# Reading a nanobody interface with a SnoaL-like polyketide cyclase

The starting design was a nanobody (VHH) set against a SnoaL-like polyketide cyclase from Bacteroidota, with CDR3 lying across the target's strands and CDR2 against a helix. All structures and binding outcomes here were computed rather than measured.

Target sequence: MSNKRELDNLSPVEKVLHFWNNVWSPPYNLDLIDELMVEDFIITNSGKDIIGRDNFKAWVAGFLKTVTDSKLENLEIFESKDGTRVVSRWKFTGYHNGMFGITPNGKPIELTGTAIWEIRDNKLAHNWVERSAFEVYKQLI

Starting nanobody: EVQLVESGGGLVQAGGSLRLSCVASGIDSGNGIMAWYRQPPGNERDWVATIYGSELLYADSVKGRFTVSRDNAKNTLYLQMNSLEPEDTATYYCWDEFFQIWGQGTLVTVSS

Here is the predicted structure of the unmutated complex.
């Protein structure tokens, strides 16, 4: 269990890296979402929102079940001068285990994304992300 | 409450046509990835057709016979199914990629 005071001392960039390295990669510690994010957290993709930290946690859990041996590698990361924004470019890899409702076949997958994170109240508050979901989808159908 | 609701299924003779609808509520599906899948009796769920913005993709087995379309004003995805064959018999499901949600399905039965 992570120390809450240690998490509060992480920089904006370090908070995002801690999330990537522990939730989307082994050990897949979903409880870090409760520690790192505000209760009214929002993820936005293509103008669509999932609102609420609990809804986001469920969304992450559902997605992780569809990919085995998954991990996320951050390719590039930096924060704004005032520390209220973090930009992250990343690569998520693993093996197809039910992505997009498609019968699992173990095919290797590589999903890339670019995200802007909002920092509010010393926590992650909003993630605006665009992902290569359609390109991966086309490879699996 | 976020949900997808399919309708328009039924019994039809081979060579006939049906139009399926999928109404989204509690979300705005916009120009995101949405798809139709079908599950034949006793079989796995199979991909049928996908729409993403202006991109349309079809399974080989339905190309030229099925057309997927979207009416954003009605928040509705459509599947126009023409020249139906008995092998098209299945429960048809609507799916949204981002929300990772499925509808309850609508049964299509094509008799010979």
């Amino acid at each position: 269990m992570s120390n809450k005071r240690e998490l509060d001392n992480l920089s904006p960039v370090e908070k995002v890296l801690h999330f990537w390295n522990n939730v989307w990669s082994p050990p897949y510690n979903l409880d870090l979402i409760d520690e790192l994010m505000v209760e009214d957290f929002i993820i936005t993709n293509s103008g669509k929102d999932i609102i609420g930290r609990d809804n986001f946690k469920a969304w992450v859990a559902g997605f992780l079940k569809t990919v085995t041996d998954s991990k996320l590698e951050n390719l590039e990361i930096f924060e704004s001068k005032d520390g209220t924004r973090v930009v992250s470019r990343w690569k998520f890899t693993g093996y197809h285990n039910g992505m997009f409702g498609i019968t699992p076949n173990g095919k290797p997958i590589e999903l890339t994304g670019t995200a802007i994170w909002e920092i509010r109240d010393n926590k992650l508050a909003h993630n605006w992300v665009e992902r290569s979901a359609f390109e991966v989808y086309k490879q699996l159908i | 409450e976020v949900q997808l609701v399919e309708s328009g299924g039924g019994l039809v003779q081979a060579g006939g046509s049906l139009r399926l609808s999928c109404v989204a509520s509690g979300i705005d599906s916009g120009n995101g990835i949405m798809a139709w899948y079908r599950q034949p009796p006793g079989n796995e769920r199979d991909w049928v057709a996908t729409i993403y913005g202006s991109e349309l993709l079809y399974a080989d087995s339905v190309k030229g016979r099925f057309t997927v379309s979207r009416d954003n004003a009605k928040n509705t995805l459509y599947l126009q199914m023409n020249s139906l064959e008995p092998e098209d018999t299945a429960t048809y499901y609507c799916w949204d990629e981002f929300f990772q949600i499925w509808g309850q399905g609508t049964l299509v039965t094509v008799s010979s």

Numbering runs sequentially along each chain, not by an antibody scheme. Binder I33, Y52, E55 and L57 gathered around the target's helical F134, while binder W47 and T50 hydrogen-bonded to target Y137. In CDR3, F98 lay against target N45, K48, I50 and W59, and D96 and E97 formed salt bridges with target K48 and R131, respectively. Framework Y37 and W102 met the target loop carrying F100 and G101.

Each round changed the baseline, meaning the best design so far, and was judged against it.

## The CDR loops around target K48 and F134

Round 1 paired G32L with I33L in CDR1 and was computed to be unfavorable. L32 leaned on target K48, which glycine had only grazed, and L33 traded target A133 for Y137. Binder D28 gained a salt bridge to K48, but D96 lost its own, and F98 lost side-chain contact with target W59. The added bulk may have disturbed CDR3, and the starting design remained the baseline.

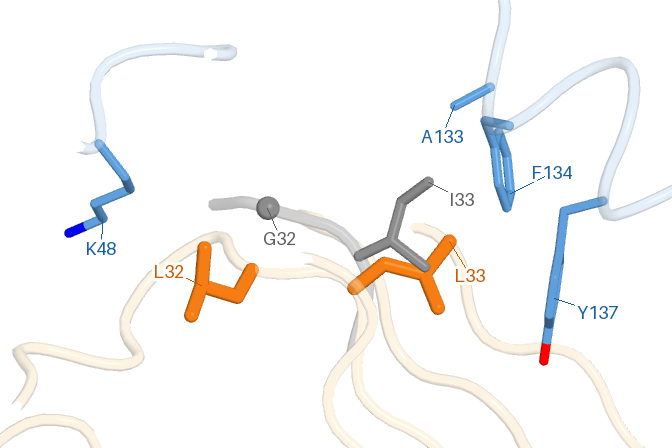
G32L and I33L near target K48, A133, F134 and Y137, with old side chains gray, new ones orange and target residues blue. Each close-up shows one of several predicted models, with close polar atoms joined by dashes; the text counts only contacts that most of the models share.

In round 2, the CDR3 changes F98I and Q100M were together computed to be favorable. The smaller I98 gave up side-chain contact with target I50 and W59 but kept the backbone hydrogen bond to W59. Where glutamine had met only target F63, M100 also reached W59 and G62. Flexible, nonpolar methionine plausibly suited this aromatic patch, though neither change was tested alone. Despite the loss of binder D96's salt bridge, both were carried forward.

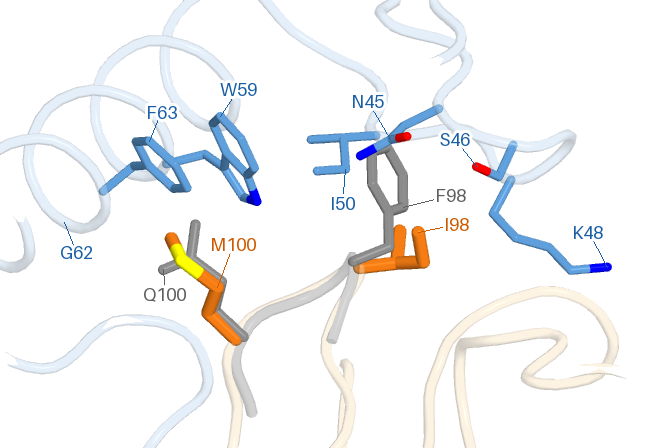
F98I and Q100M beside target N45, K48, I50, W59, G62 and F63.

Round 3 combined L57M in CDR2 with F99N in CDR3, and the result was computed to be strongly unfavorable. M57 added target Y137 and I141 to leucine's contacts with F134 and K138. N99, however, only skimmed target I50, where the phenyl ring had rested. Losing that hydrophobic cover may have outweighed methionine's wider reach, and both changes were dropped.

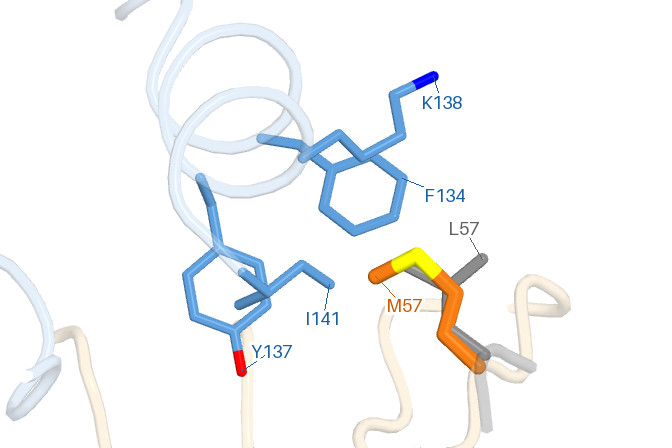
L57M beside target F134, Y137, K138 and I141.

I33D, alone in round 4, was also computed to be strongly unfavorable. Isoleucine had nestled against target A133, F134 and Y137, whereas the aspartate variant could not be placed reliably. Burying a carboxylate among such groups strips away its water, a likely reason for the result. I33 stayed.

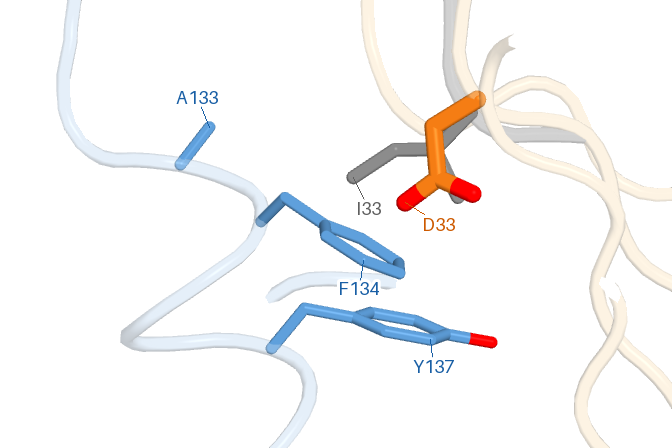
I33D, laid onto the earlier design's pose, near target A133, F134 and Y137.

For round 5, S29G with F99N was computed to be unfavorable. Binder position 29 only brushed target K48 before and after, while N99 again lost the ring's firm contact with target I50. Two setbacks sharing F99N suggested a preference for a hydrophobic side chain there, although glycine could also have loosened CDR1. Neither change was kept.

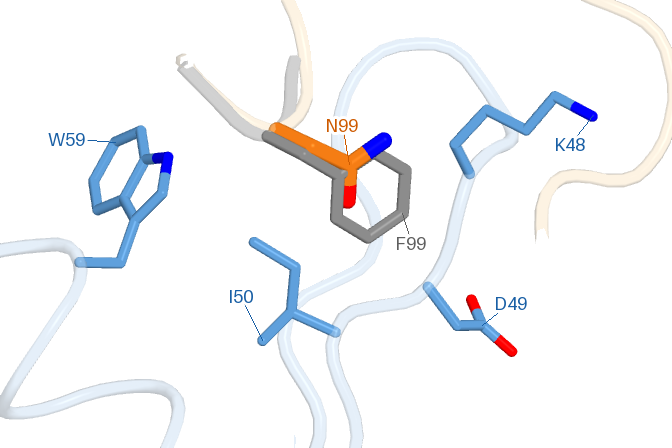
F99N near target K48, D49, I50 and W59.

## CDR2 and its neighbors along the target helix

Round 6 brought Y52W and L57E into CDR2, a pair computed to be strongly unfavorable. W52 still met target F134, but E57 left F134 and K138 for I141, and binder I33 lost target Y137. Glutamate formed no salt bridge with K138, so it seemingly gave up a nonpolar contact for little return. The larger ring may have contributed too, and the baseline stood.

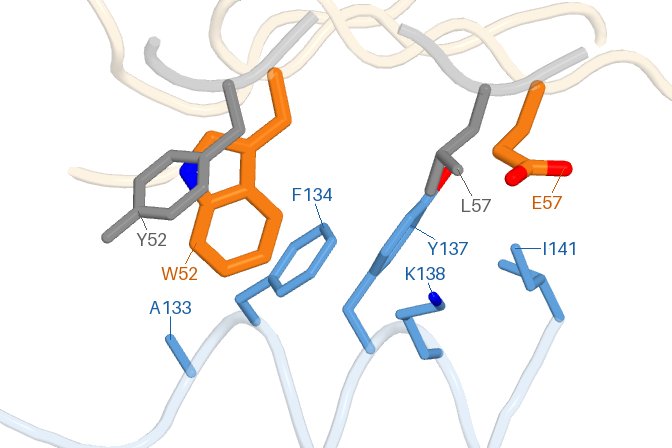
Y52W and L57E beside target A133, F134, Y137, K138 and I141.

Y52F and W95F, in round 7, were computed to be unfavorable. Binder F52 still touched target F134, and binder F95 still touched target F100, so the contacts did not explain the decline. The lost hydroxyl or the smaller ring could have mattered, and both original residues stayed.

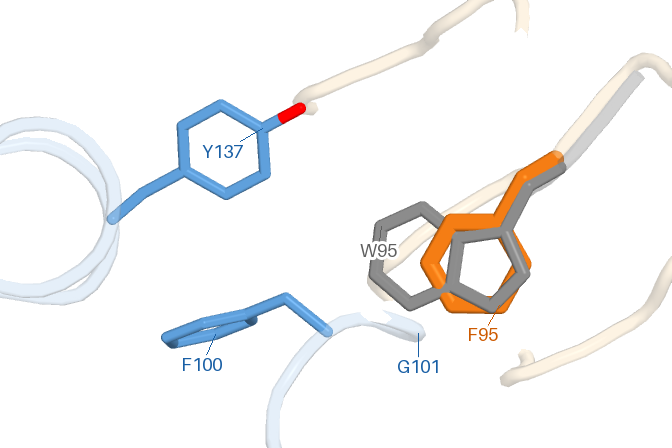
W95F beside target F100, G101 and Y137.

The pairing of Y52W with I98R in round 8 was computed to be strongly unfavorable. W52 spread from target F134 onto F100, A133 and Y137, while binder I33 lost F134 and Y137, as though crowded out. R98 kept the backbone hydrogen bond to target W59 but no longer lay against N45 and K48. A positive charge near target K48 and R131 may have been repelled. Both changes were discarded.

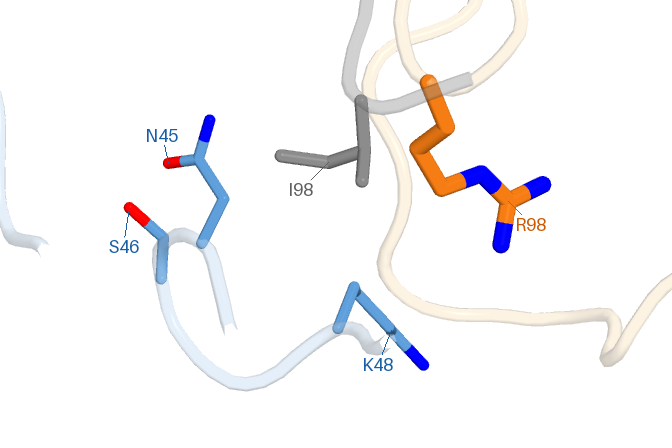
I98R near target N45, S46 and K48.

Round 9 tested E55I alone, and it was computed to be unfavorable. Both side chains rested against target F134, leaving no clear explanation in the contacts. Glutamate may suit a partly exposed position in this CDR2 turn better than a branched hydrophobic residue does. E55 was retained.

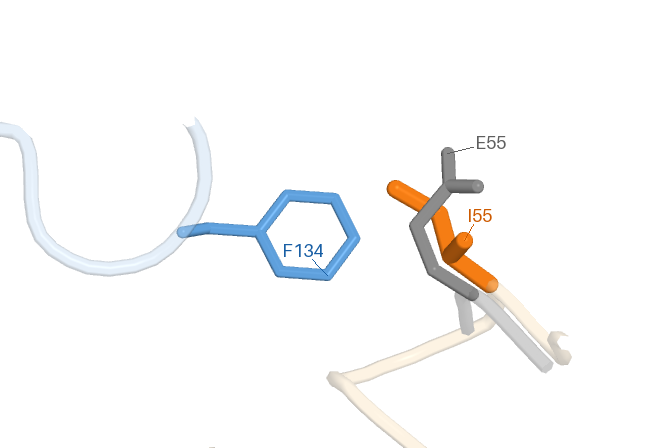
E55I beside target F134.

In round 10, A35W with Y52I was computed to be strongly unfavorable, and no dependable binding arrangement emerged. Binder A35 had been in faint contact with target Y137, and Y52 had lain against target F134. Tryptophan may not have fitted in alanine's space, or the missing tyrosine ring may have mattered. The round 2 design remained the baseline.

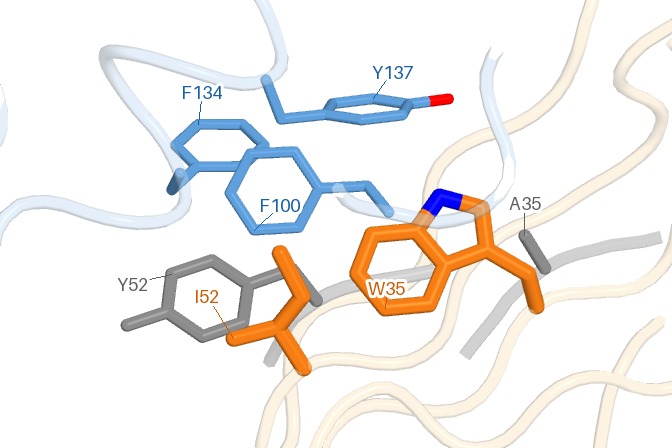
A35W and Y52I near target F100, F134 and Y137.

## The target's strands and the surroundings of Y137

Round 11 made the single change I98W, which was computed to be favorable. The indole kept isoleucine's contacts with target N45 and K48 and extended to I43, I50, W59 and R131. It also hydrogen-bonded to the K48 backbone, while the main-chain bond to W59 persisted. A broad ring with an NH donor apparently suited a surface offering both nonpolar atoms and exposed backbone. W98 joined the baseline.

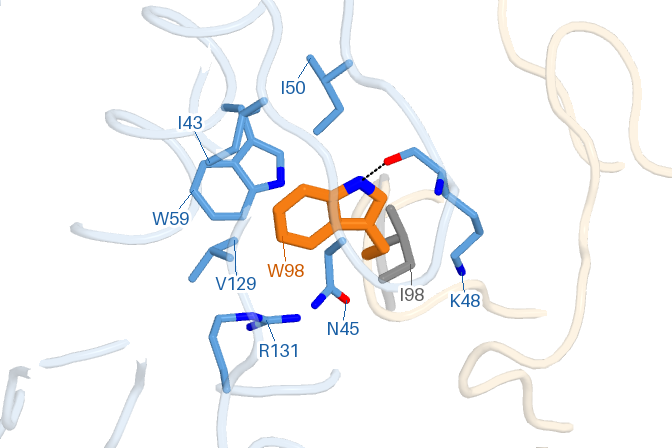
I98W among target I43, N45, K48, I50, W59, V129 and R131.

S29K with Y52H, in round 12, was computed to be about neutral. K29 had no lasting target contact, where serine had only grazed K48. H52 preserved the contact with target F134, suggesting that a smaller polar ring could serve there. With no clear gain, the baseline was unchanged.

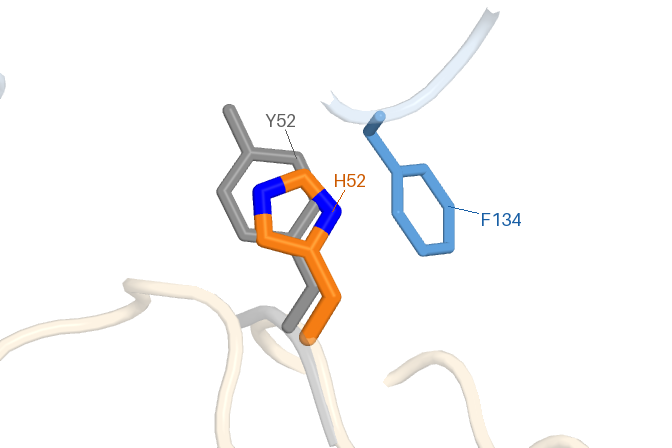
Y52H beside target F134.

Round 13 joined S29W to T50L, and the combination was computed to be favorable. W29, like serine, hardly met target K48. L50 gave up threonine's hydrogen bond to target Y137 but lay against both Y137 and F134. Binder W47 also lost its bond to Y137, while binder Y37 gained one. Leucine filling space beside these rings seemed the likelier cause, though it was not isolated. Both changes were carried forward.

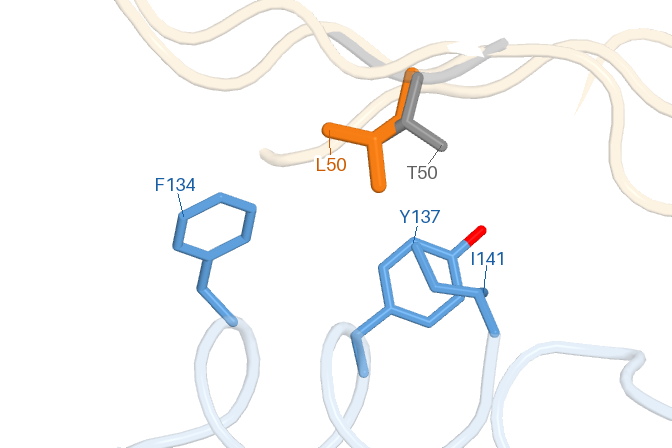
T50L beside target F134, Y137 and I141.

D96E in round 14 was computed to be essentially neutral. The baseline's D96 had by then regained its salt bridge to target K48, and glutamate made the same pairing. The flexible lysine could presumably accommodate either length of acid. D96 stayed.

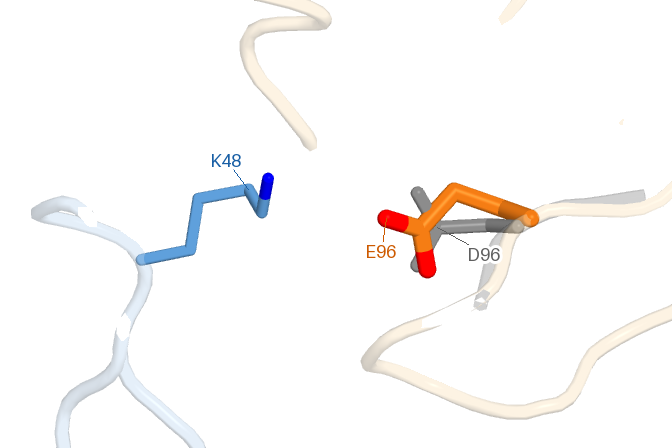
D96E beside target K48.

Round 15 restored two starting residues through L50T and W98F, a step computed to be unfavorable. T50 recovered its hydrogen bond to target Y137 but lost F134. F98 covered much of tryptophan's site, yet lost target T44 and R131 and, lacking a ring NH, the bond to the K48 backbone. Either loss could have counted, and L50 and W98 were retained.

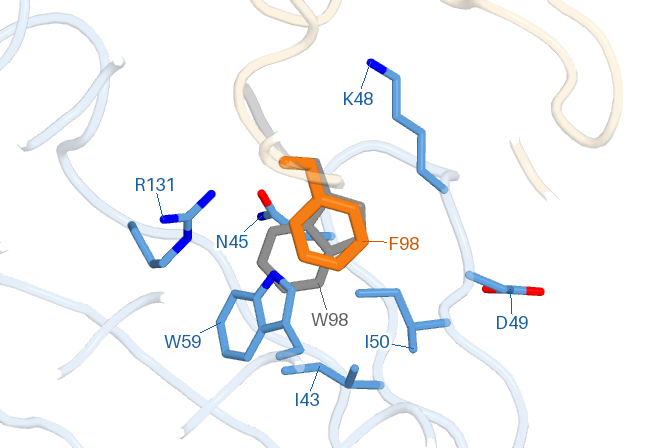
W98F among target I43, N45, K48, D49, I50, W59 and R131.

When round 16 combined D96F with W98T, the outcome was computed to be strongly unfavorable. F96 lost the salt bridge to target K48 and found no stable replacement. T98 kept only its K48 contact and the backbone bond to target W59. Removing a charge pair and most of the cover over the strands probably left CDR3 poorly anchored, and neither change was adopted.

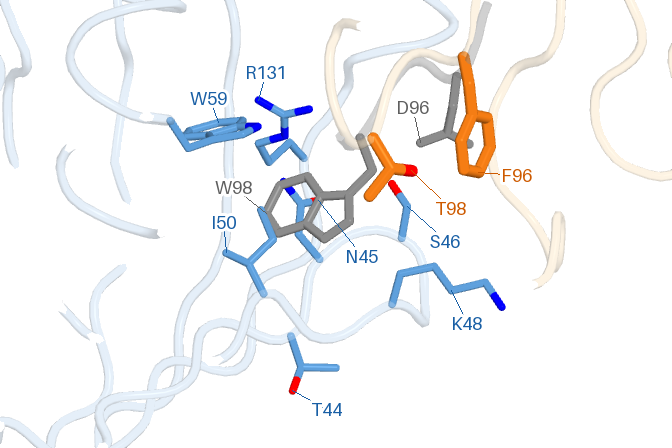
D96F and W98T near target T44, N45, K48, I50, W59 and R131.

E97I, in round 17, was computed to be unfavorable. Isoleucine kept the contact with target F100 and added Y137, but the salt bridge to target R131 vanished, as did binder D96's bridge to K48. The extra nonpolar contact apparently could not repay those charge pairs, so E97 remained.

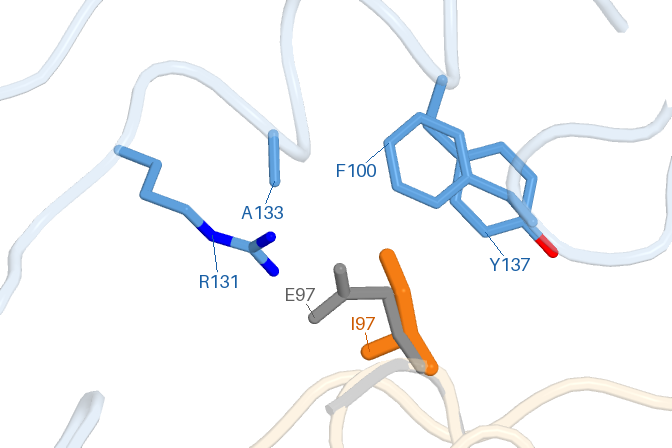
E97I beside target F100, R131, A133 and Y137.

## The interface as a whole

The best design came from round 13 and differed from the start by S29W, T50L, F98W and Q100M. It was computed to be far more favorable than the starting nanobody, with a confidently predicted interface.

Final nanobody: EVQLVESGGGLVQAGGSLRLSCVASGIDWGNGIMAWYRQPPGNERDWVALIYGSELLYADSVKGRFTVSRDNAKNTLYLQMNSLEPEDTATYYCWDEWFMIWGQGTLVTVSS

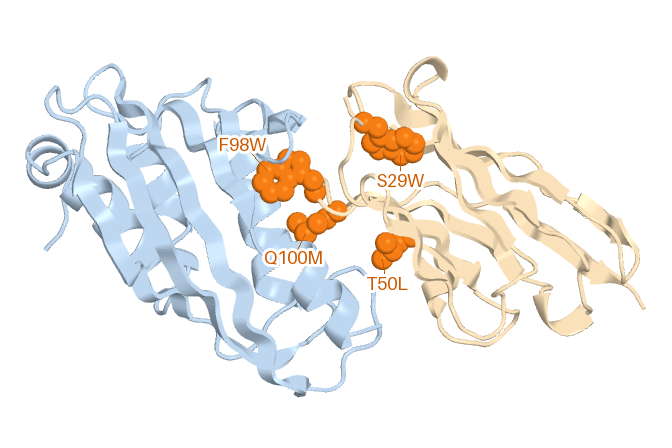
The whole final complex, with the target pale blue, the binder pale orange and side chains that differ from the start as orange spheres.

Over the target's strands and neighboring W59 and F63, the predictions favored tryptophan at binder position 98, supplying both breadth and a hydrogen bond. On evidence from paired changes, they also favored phenylalanine at 99 and methionine at 100. Acidic side chains suited binder 96 and 97, opposite target K48 and R131, with either acid serving at 96.

Around target F134 and Y137, the favored arrangement had nonpolar I33, L50 and L57 on the binder, tyrosine or histidine at 52, and glutamate at 55. Binder Y37 and W95 held the target's F100 loop, while position 29 made little direct contact.

The predictions argued against aspartate at binder 33 and isoleucine at 55 or 97. Less conclusively, because they were tested only in pairs, they disfavored tryptophan at 35 or 52, glutamate at 57, phenylalanine at 96, arginine or threonine at 98, and asparagine at 99.